# A minibinder for the arginine repressor of Kingella kingae

Target, the Kingella kingae arginine repressor or possibly one domain of it: MAWLREILNKQPNIEVTEQGIVNRSMYQYNQLIEWQDINAFELRHYGQYMIIVHTKQPEKYLVQLKAMPHFIAYLNKMTCGQTIFLVLAGYDERTATIFMDYLQEQLTQFQAA

Starting design, a 93-residue minibinder: NNYLDEMAEIIAKIVSKIKNPKILGLAALVFAKPYGYSPKEAMEIVKKVMKRLGLYDEKAVEKVREIGEIEDEEEMGKEVDKYFMQAMEEEAQ

Co-folded model of the target and the binder:
Amino acid sequence: MAWLREILNKQPNIEVTEQGIVNRSMYQYNQLIEWQDINAFELRHYGQYMIIVHTKQPEKYLVQLKAMPHFIAYLNKMTCGQTIFLVLAGYDERTATIFMDYLQEQLTQFQAA
Amino acid sequence: NNYLDEMAEIIAKIVSKIKNPKILGLAALVFAKPYGYSPKEAMEIVKKVMKRLGLYDEKAVEKVREIGEIEDEEEMGKEVDKYFMQAMEEEAQ
Repeated sequence: MAWLREILNKQPNIEVTEQGIVNRSMYQYNQLIEWQDINAFELRHYGQYMIIVHTKQPEKYLVQLKAMPHFIAYLNKMTCGQTIFLVLAGYDERTATIFMDYLQEQLTQFQAA
Repeated sequence: NNYLDEMAEIIAKIVSKIKNPKILGLAALVFAKPYGYSPKEAMEIVKKVMKRLGLYDEKAVEKVREIGEIEDEEEMGKEVDKYFMQAMEEEAQ
């Protein structure tokens, strides 16, 4: 698991906690996305690797946002129908896939509890 | 500035569903920002995007320019959202 720790350290703007994922990976974001609200993860490449977080309650997370994050979420909704993105700056495909698999494992463990 | 035309084309495709000139100008500014363009270059991209989509509005361009020149990133973000919400409110009337 040492290489997983290195992957997580490489992206300090995404923090995995007992309550969920803290997203600081987009401009001025600092938003906790709770495990209970997460349906699935989807890996995409839009110039950078990104993980789309599919939520049961998209409006809950949209109304929390202020200033630039609020506008960015609106733009993402209008352009691709999704509002929650984890930006994996500097990741290659292998590292991005490993990180997404790690997040899926954490979600699965939460759901089993 | 062939590279500015190319970036404007890419951004225009991404934001092609936006029909409000004020929101479009803000969107083009925000999408151009991560690429490190000078304020002048970023505004050229904004204008090109708006023209490509047939939604050029000189008042919107000037406001977006004013917002894009704000040096404090947090304050710039607040002004973006303020102008966005004003544009949305106007559209709803």

The site centers on a target helix bearing H70, F71, Y74 and L75, with A67, M68 and Y27 in nearby loops. The binder meets it with helix 2 (L26, A27, V30) and helix 5 (E73, V80, D81, F84, M85, M88). All structures and changes in binding described here are computed, and none has been measured. Mutations always refer to the binder.

## Helices 2 and 5 at the center of the site

K33I/D81H ranks far worse than the starting design and has no reliable pose. Binder K33, in helix 2, makes no lasting target contact, but D81 hydrogen-bonds to the target's H70 and A67 backbone. Losing that carboxylate is a plausible cause, though the two mutations cannot be separated.

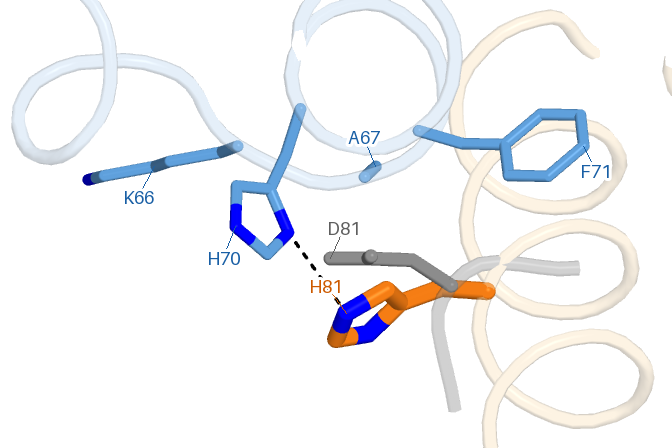
D81H near target K66, A67, H70 and F71, with the old side chain gray, the new one orange and target residues blue. Dashes in these pictures mark polar contacts in a single prediction; the description keeps to bonds found in a majority of the models.

E73K/E74D/M88F, all in helix 5, is a poorer predicted binder, and its placement is uncertain. Lysine replaces a glutamate that hydrogen-bonds to target Y27, while a rigid ring replaces the flexible methionine against target Y74. Either could matter more than shortening the peripheral E74.

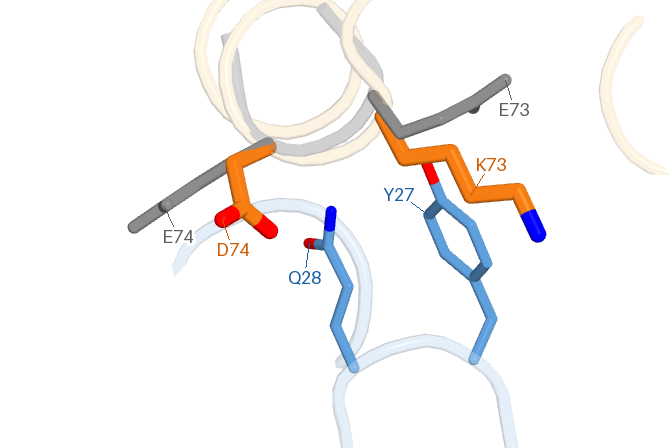
E73K and E74D beside target Y27 and Q28, overlaid on the earlier pose.

A27Y/G77I/M88W is a large predicted loss. In the starting design, binder A27 sits against target L75, G77 skims target A67 and M68, and M88 meets target Y74. All three side chains grow, so crowding is possible, but no dependable pose emerges to show it.

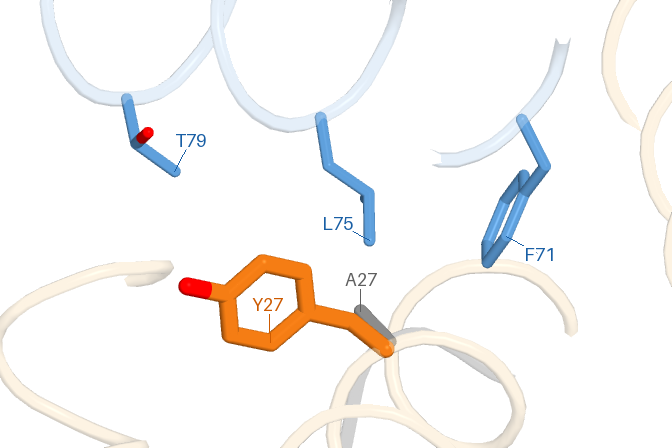
A27Y among target F71, L75 and T79, overlaid on the earlier pose.

L26M/M88I is computed to be unfavorable, with no clear docking. The original side chains rest on target F71 and Y74, respectively. Both replacements stay hydrophobic, which suggests that shape matters at one or both positions.

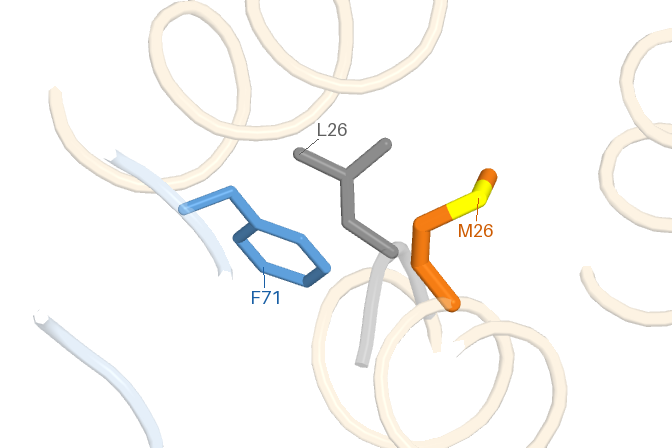
L26M next to target F71.

V15F/A27L/M88S ranks far worse and cannot be placed reliably. Leucine adds bulk where alanine meets target L75, and serine withdraws nonpolar surface from target Y74. Binder V15, in helix 1, has no regular target contact, so a ring there may act through the binder's fold.

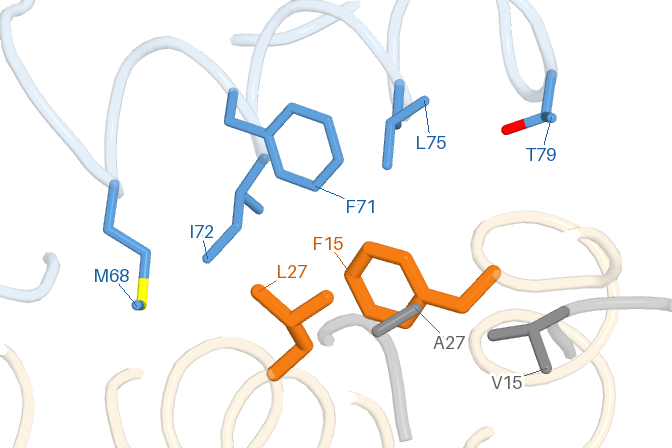
A27L and V15F with target M68, F71, I72, L75 and T79.

## The rim of the site and its polar contacts

M76R alone is a predicted loss, leaving the pose unresolved. This helix 5 methionine only grazes target M68, so its contacts explain little. A charge may be poorly tolerated so near a nonpolar patch.

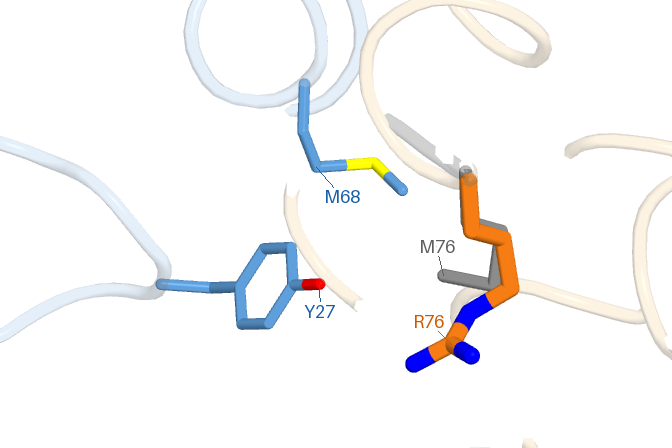
M76R near target Y27 and M68, overlaid on the earlier pose.

I14K/L26A/D81N is a much poorer predicted binder, without a trustworthy pose. It puts a charge in helix 1 at the fringe of target T79, trims the leucine against target F71, and neutralizes the aspartate bonded to target H70. Any of these could contribute.

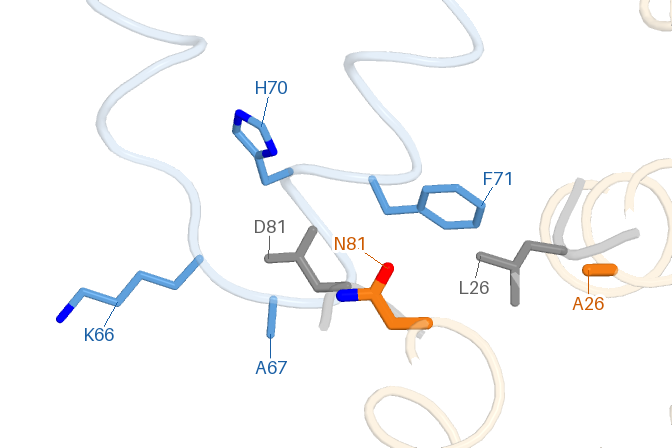
D81N and L26A with target K66, A67, H70 and F71.

V15S/D81T is computed to be strongly unfavorable, and its docking is undefined. Of the two original residues, only D81 steadily engages the target, and threonine lacks its charge. That points toward position 81, although a polar serine at 15 could also loosen the binder's fold.

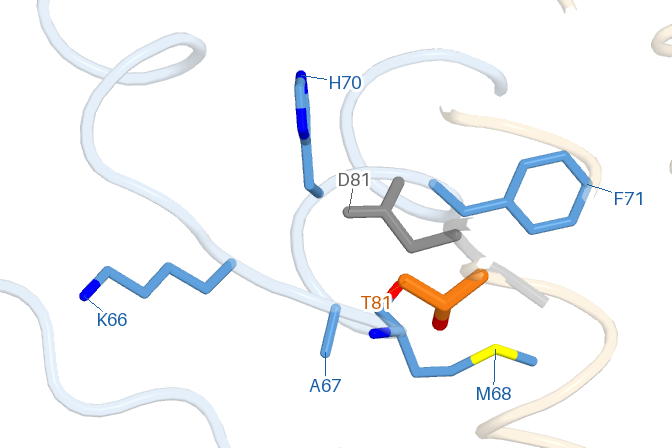
D81T facing target K66, A67, M68, H70 and F71.

K17M ranks far worse, with no settled pose. The lysine lies in the loop after helix 1 and merely brushes target M78. So faint a contact does not account for the result.

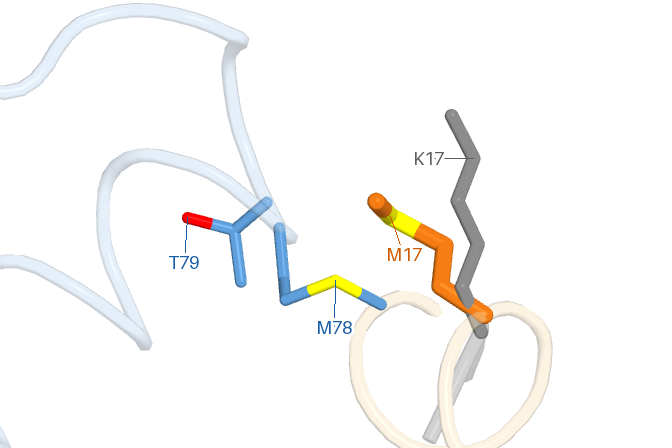
K17M near target M78 and T79, overlaid on the earlier pose.

L4D/G77K is a predicted loss and yields no dependable complex. Binder L4, in helix 1, has no persistent target contact, while G77 lies at the edge of target A67 and M68. Lysine may not fit there, or aspartate may destabilize helix 1. The starting design remains the best design so far.

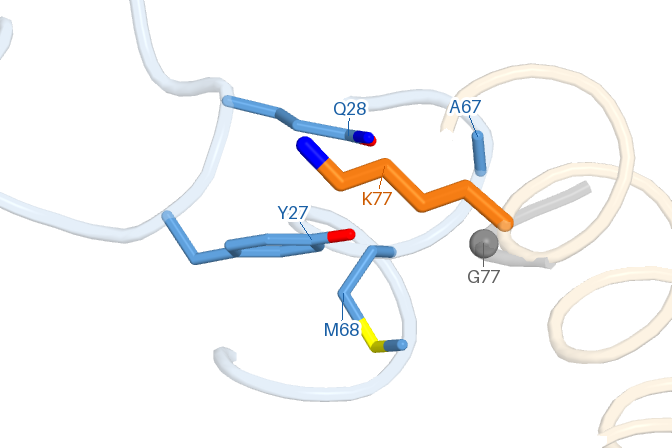
G77K with target Y27, Q28, A67 and M68, overlaid on the earlier pose.

## Along the target's aromatic helix

I18L/D81E ranks better and becomes the best design so far. Binder loop residue 18 goes from skimming target L75 to resting against Y74 and M78. At 81, aspartate's bonds to the target's A67 backbone and H70 side chain give way to glutamate's bonds to the H70 and F71 backbone, with contacts along M68, P69 and H70. A carboxylate suits the start of a helix, where backbone NH groups lack partners, and the longer side chain may reach them more easily.

The pose also shifts: binder Y3 meets target Y46 and G47, binder E6 meets target Y46, and binder A27 leaves target L75. Neither mutation can take the credit alone.

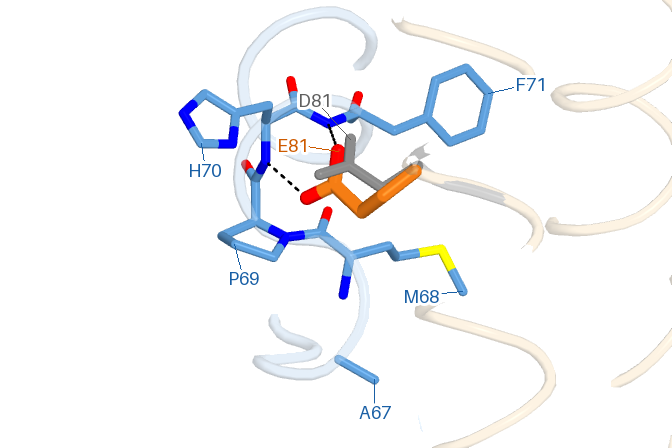
D81E with target A67, M68, P69, H70 and F71, the old binder overlaid on the new pose.

F84V, made on this new background, is a large predicted loss with no reliable placement. The helix 5 phenylalanine spans target H70, F71 and Y74. Short, branched valine probably cannot reach across these rings, and it is also less suited to a helix.

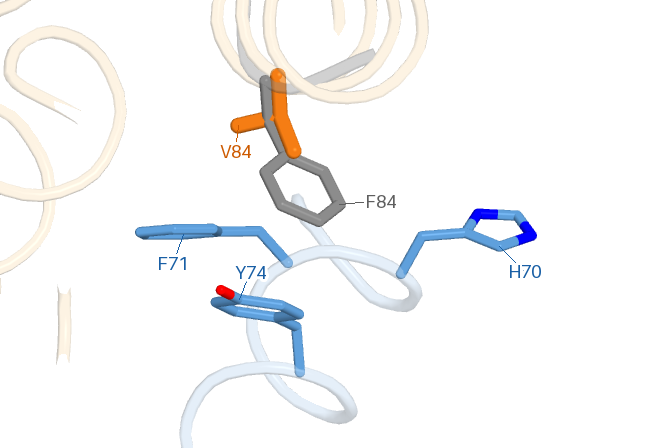
F84V opposite target H70, F71 and Y74, overlaid on the earlier pose.

## Helices 1 and 2 against the target's loops

I14T is computed to be favorable and is carried forward. In the shifted pose, isoleucine lies against target T79 and Q82, whereas threonine contacts C80. Binder F31 also gains contacts with target T79 and G81 and a backbone hydrogen bond to Q82. A smaller, more polar residue may let this target loop settle closer to helix 2.

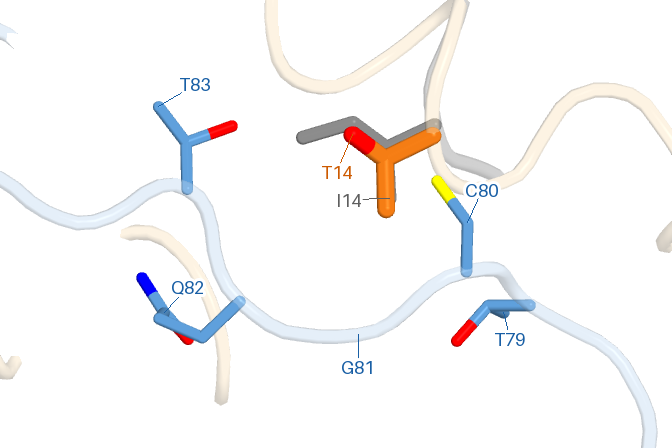
I14T beside the target loop of T79, C80, G81, Q82 and T83.

P34N is a further predicted gain and joins the best design so far. In helix 2, proline touches target M26 and Y29 and shares a backbone hydrogen bond with target Y27. Asparagine gives up those two contacts, keeps the backbone bond and adds a hydrogen bond to target Q82. Binder T14 picks up target T79, while binder F31 loses target L75, T79 and G81. The new bond, or relief of proline's constraint on the helix, may outweigh the lost contacts.

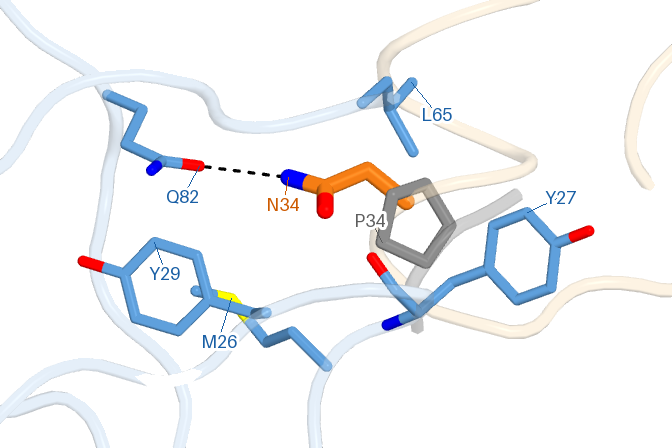
P34N among target M26, Y27, Y29, L65 and Q82.

Y3F ranks worse. Either ring at this helix 1 position lies against target Y46 and G47, so the contacts do not explain the difference. Tyrosine's hydroxyl appears useful even without an identified hydrogen bond.

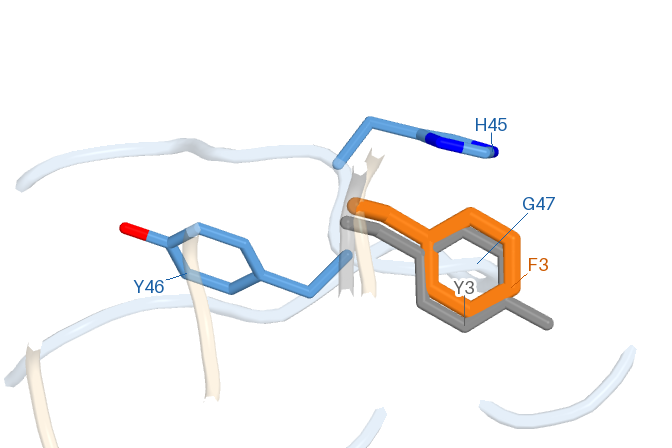
Y3F next to target H45, Y46 and G47.

F31Y/E81W is a much poorer predicted binder, and the pose becomes uncertain. Tyrosine adds a hydroxyl where binder F31 meets the nonpolar target V63. Tryptophan cannot accept the hydrogen bonds that glutamate makes with the target's H70 and F71 backbone, and the bond to the H70 side chain is also at stake. That seems the likelier cause, though it is not isolated.

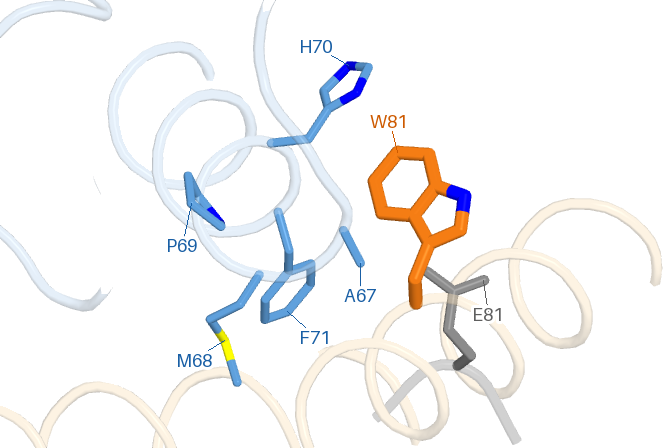
E81W facing target A67, M68, P69, H70 and F71.

N34D is computed to be unfavorable. Asparagine's bond to target Q82 disappears, and aspartate instead contacts target Y27 and hydrogen-bonds to its backbone and to target S25 and Q28. Next door, binder Y35 loses its contact with target M26 and its bond to the target's T83 backbone. The carboxylate seems to find new partners at its neighbor's expense, and N34 stays.

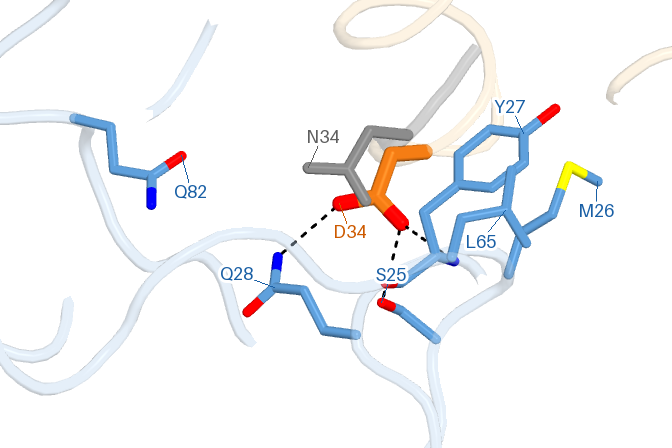
N34D among target S25, M26, Y27, Q28, L65 and Q82.

## Across both sides of the site

K33R/E74D/F84M ranks better and is kept. Arginine at 33 has less contact with target Y27 than lysine has in this pose, and position 74 only grazes target A67 with either acid. Methionine at 84 touches target H70, F71 and Y74, where phenylalanine in the best design so far reaches only F71 and Y74. Unlike valine, it may be long enough to follow all three rings, but its share of the gain is unknown.

Elsewhere, binder T14 gains target Q82, and binder F31 regains target L75 and T79. Binder M85 leaves target H70, and binder N34 loses its bond to target Q82, so that bond appears dispensable.

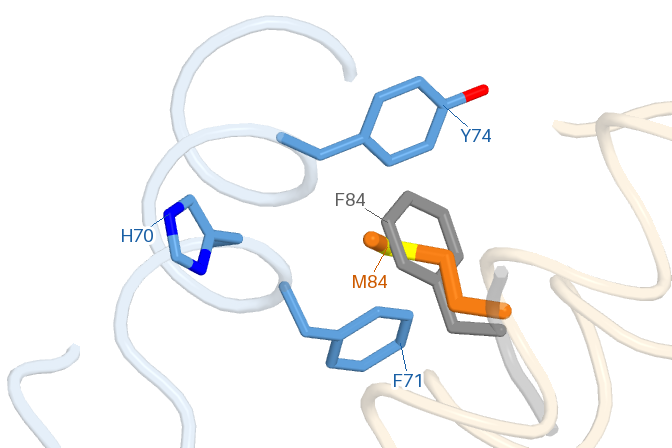
F84M against target H70, F71 and Y74.

## The whole interface

The best design overall carries I14T/I18L/K33R/P34N/E74D/D81E/F84M. It ranks far better than the starting design, and its interface is predicted with confidence.

Final design: NNYLDEMAEIIAKTVSKLKNPKILGLAALVFARNYGYSPKEAMEIVKKVMKRLGLYDEKAVEKVREIGEIEDEDEMGKEVEKYMMQAMEEEAQ

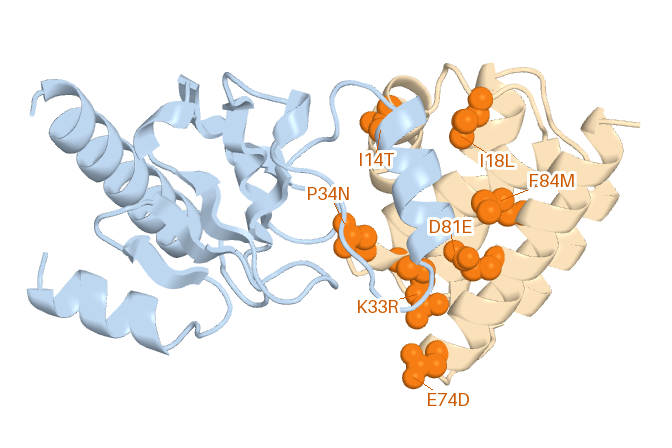
The final complex, with the target pale blue, the binder pale orange and side chains that differ from the start as orange spheres.

The predictions favor nonpolar cover over the target's M68, F71, Y74, L75 and M78, supplied by binder L18, I23, L26, A27, V30, F31, V80, M84 and M88. Position 84 appears to need a long hydrophobic side chain, either methionine or phenylalanine. Position 81 is best served by an acid, here a glutamate bonded to the target's H70 and F71 backbone, while binder E73 hydrogen-bonds to target Y27.

Along the target's loops, the predictions favor a small, polar threonine at 14 and a neutral asparagine at 34. Binder Y35 and Y37 bond to the target backbone at T83 and Y46, respectively, and binder Y3, E6, M7 and I10 gather around target Y46.

Taken singly, Y3F, K17M, N34D, M76R and F84V are all predicted losses to avoid. Variants that remove the acid at 81, enlarge residues 27 or 77, or replace L26 or M88 also rank worse, but each carries other mutations, so those cautions are less certain.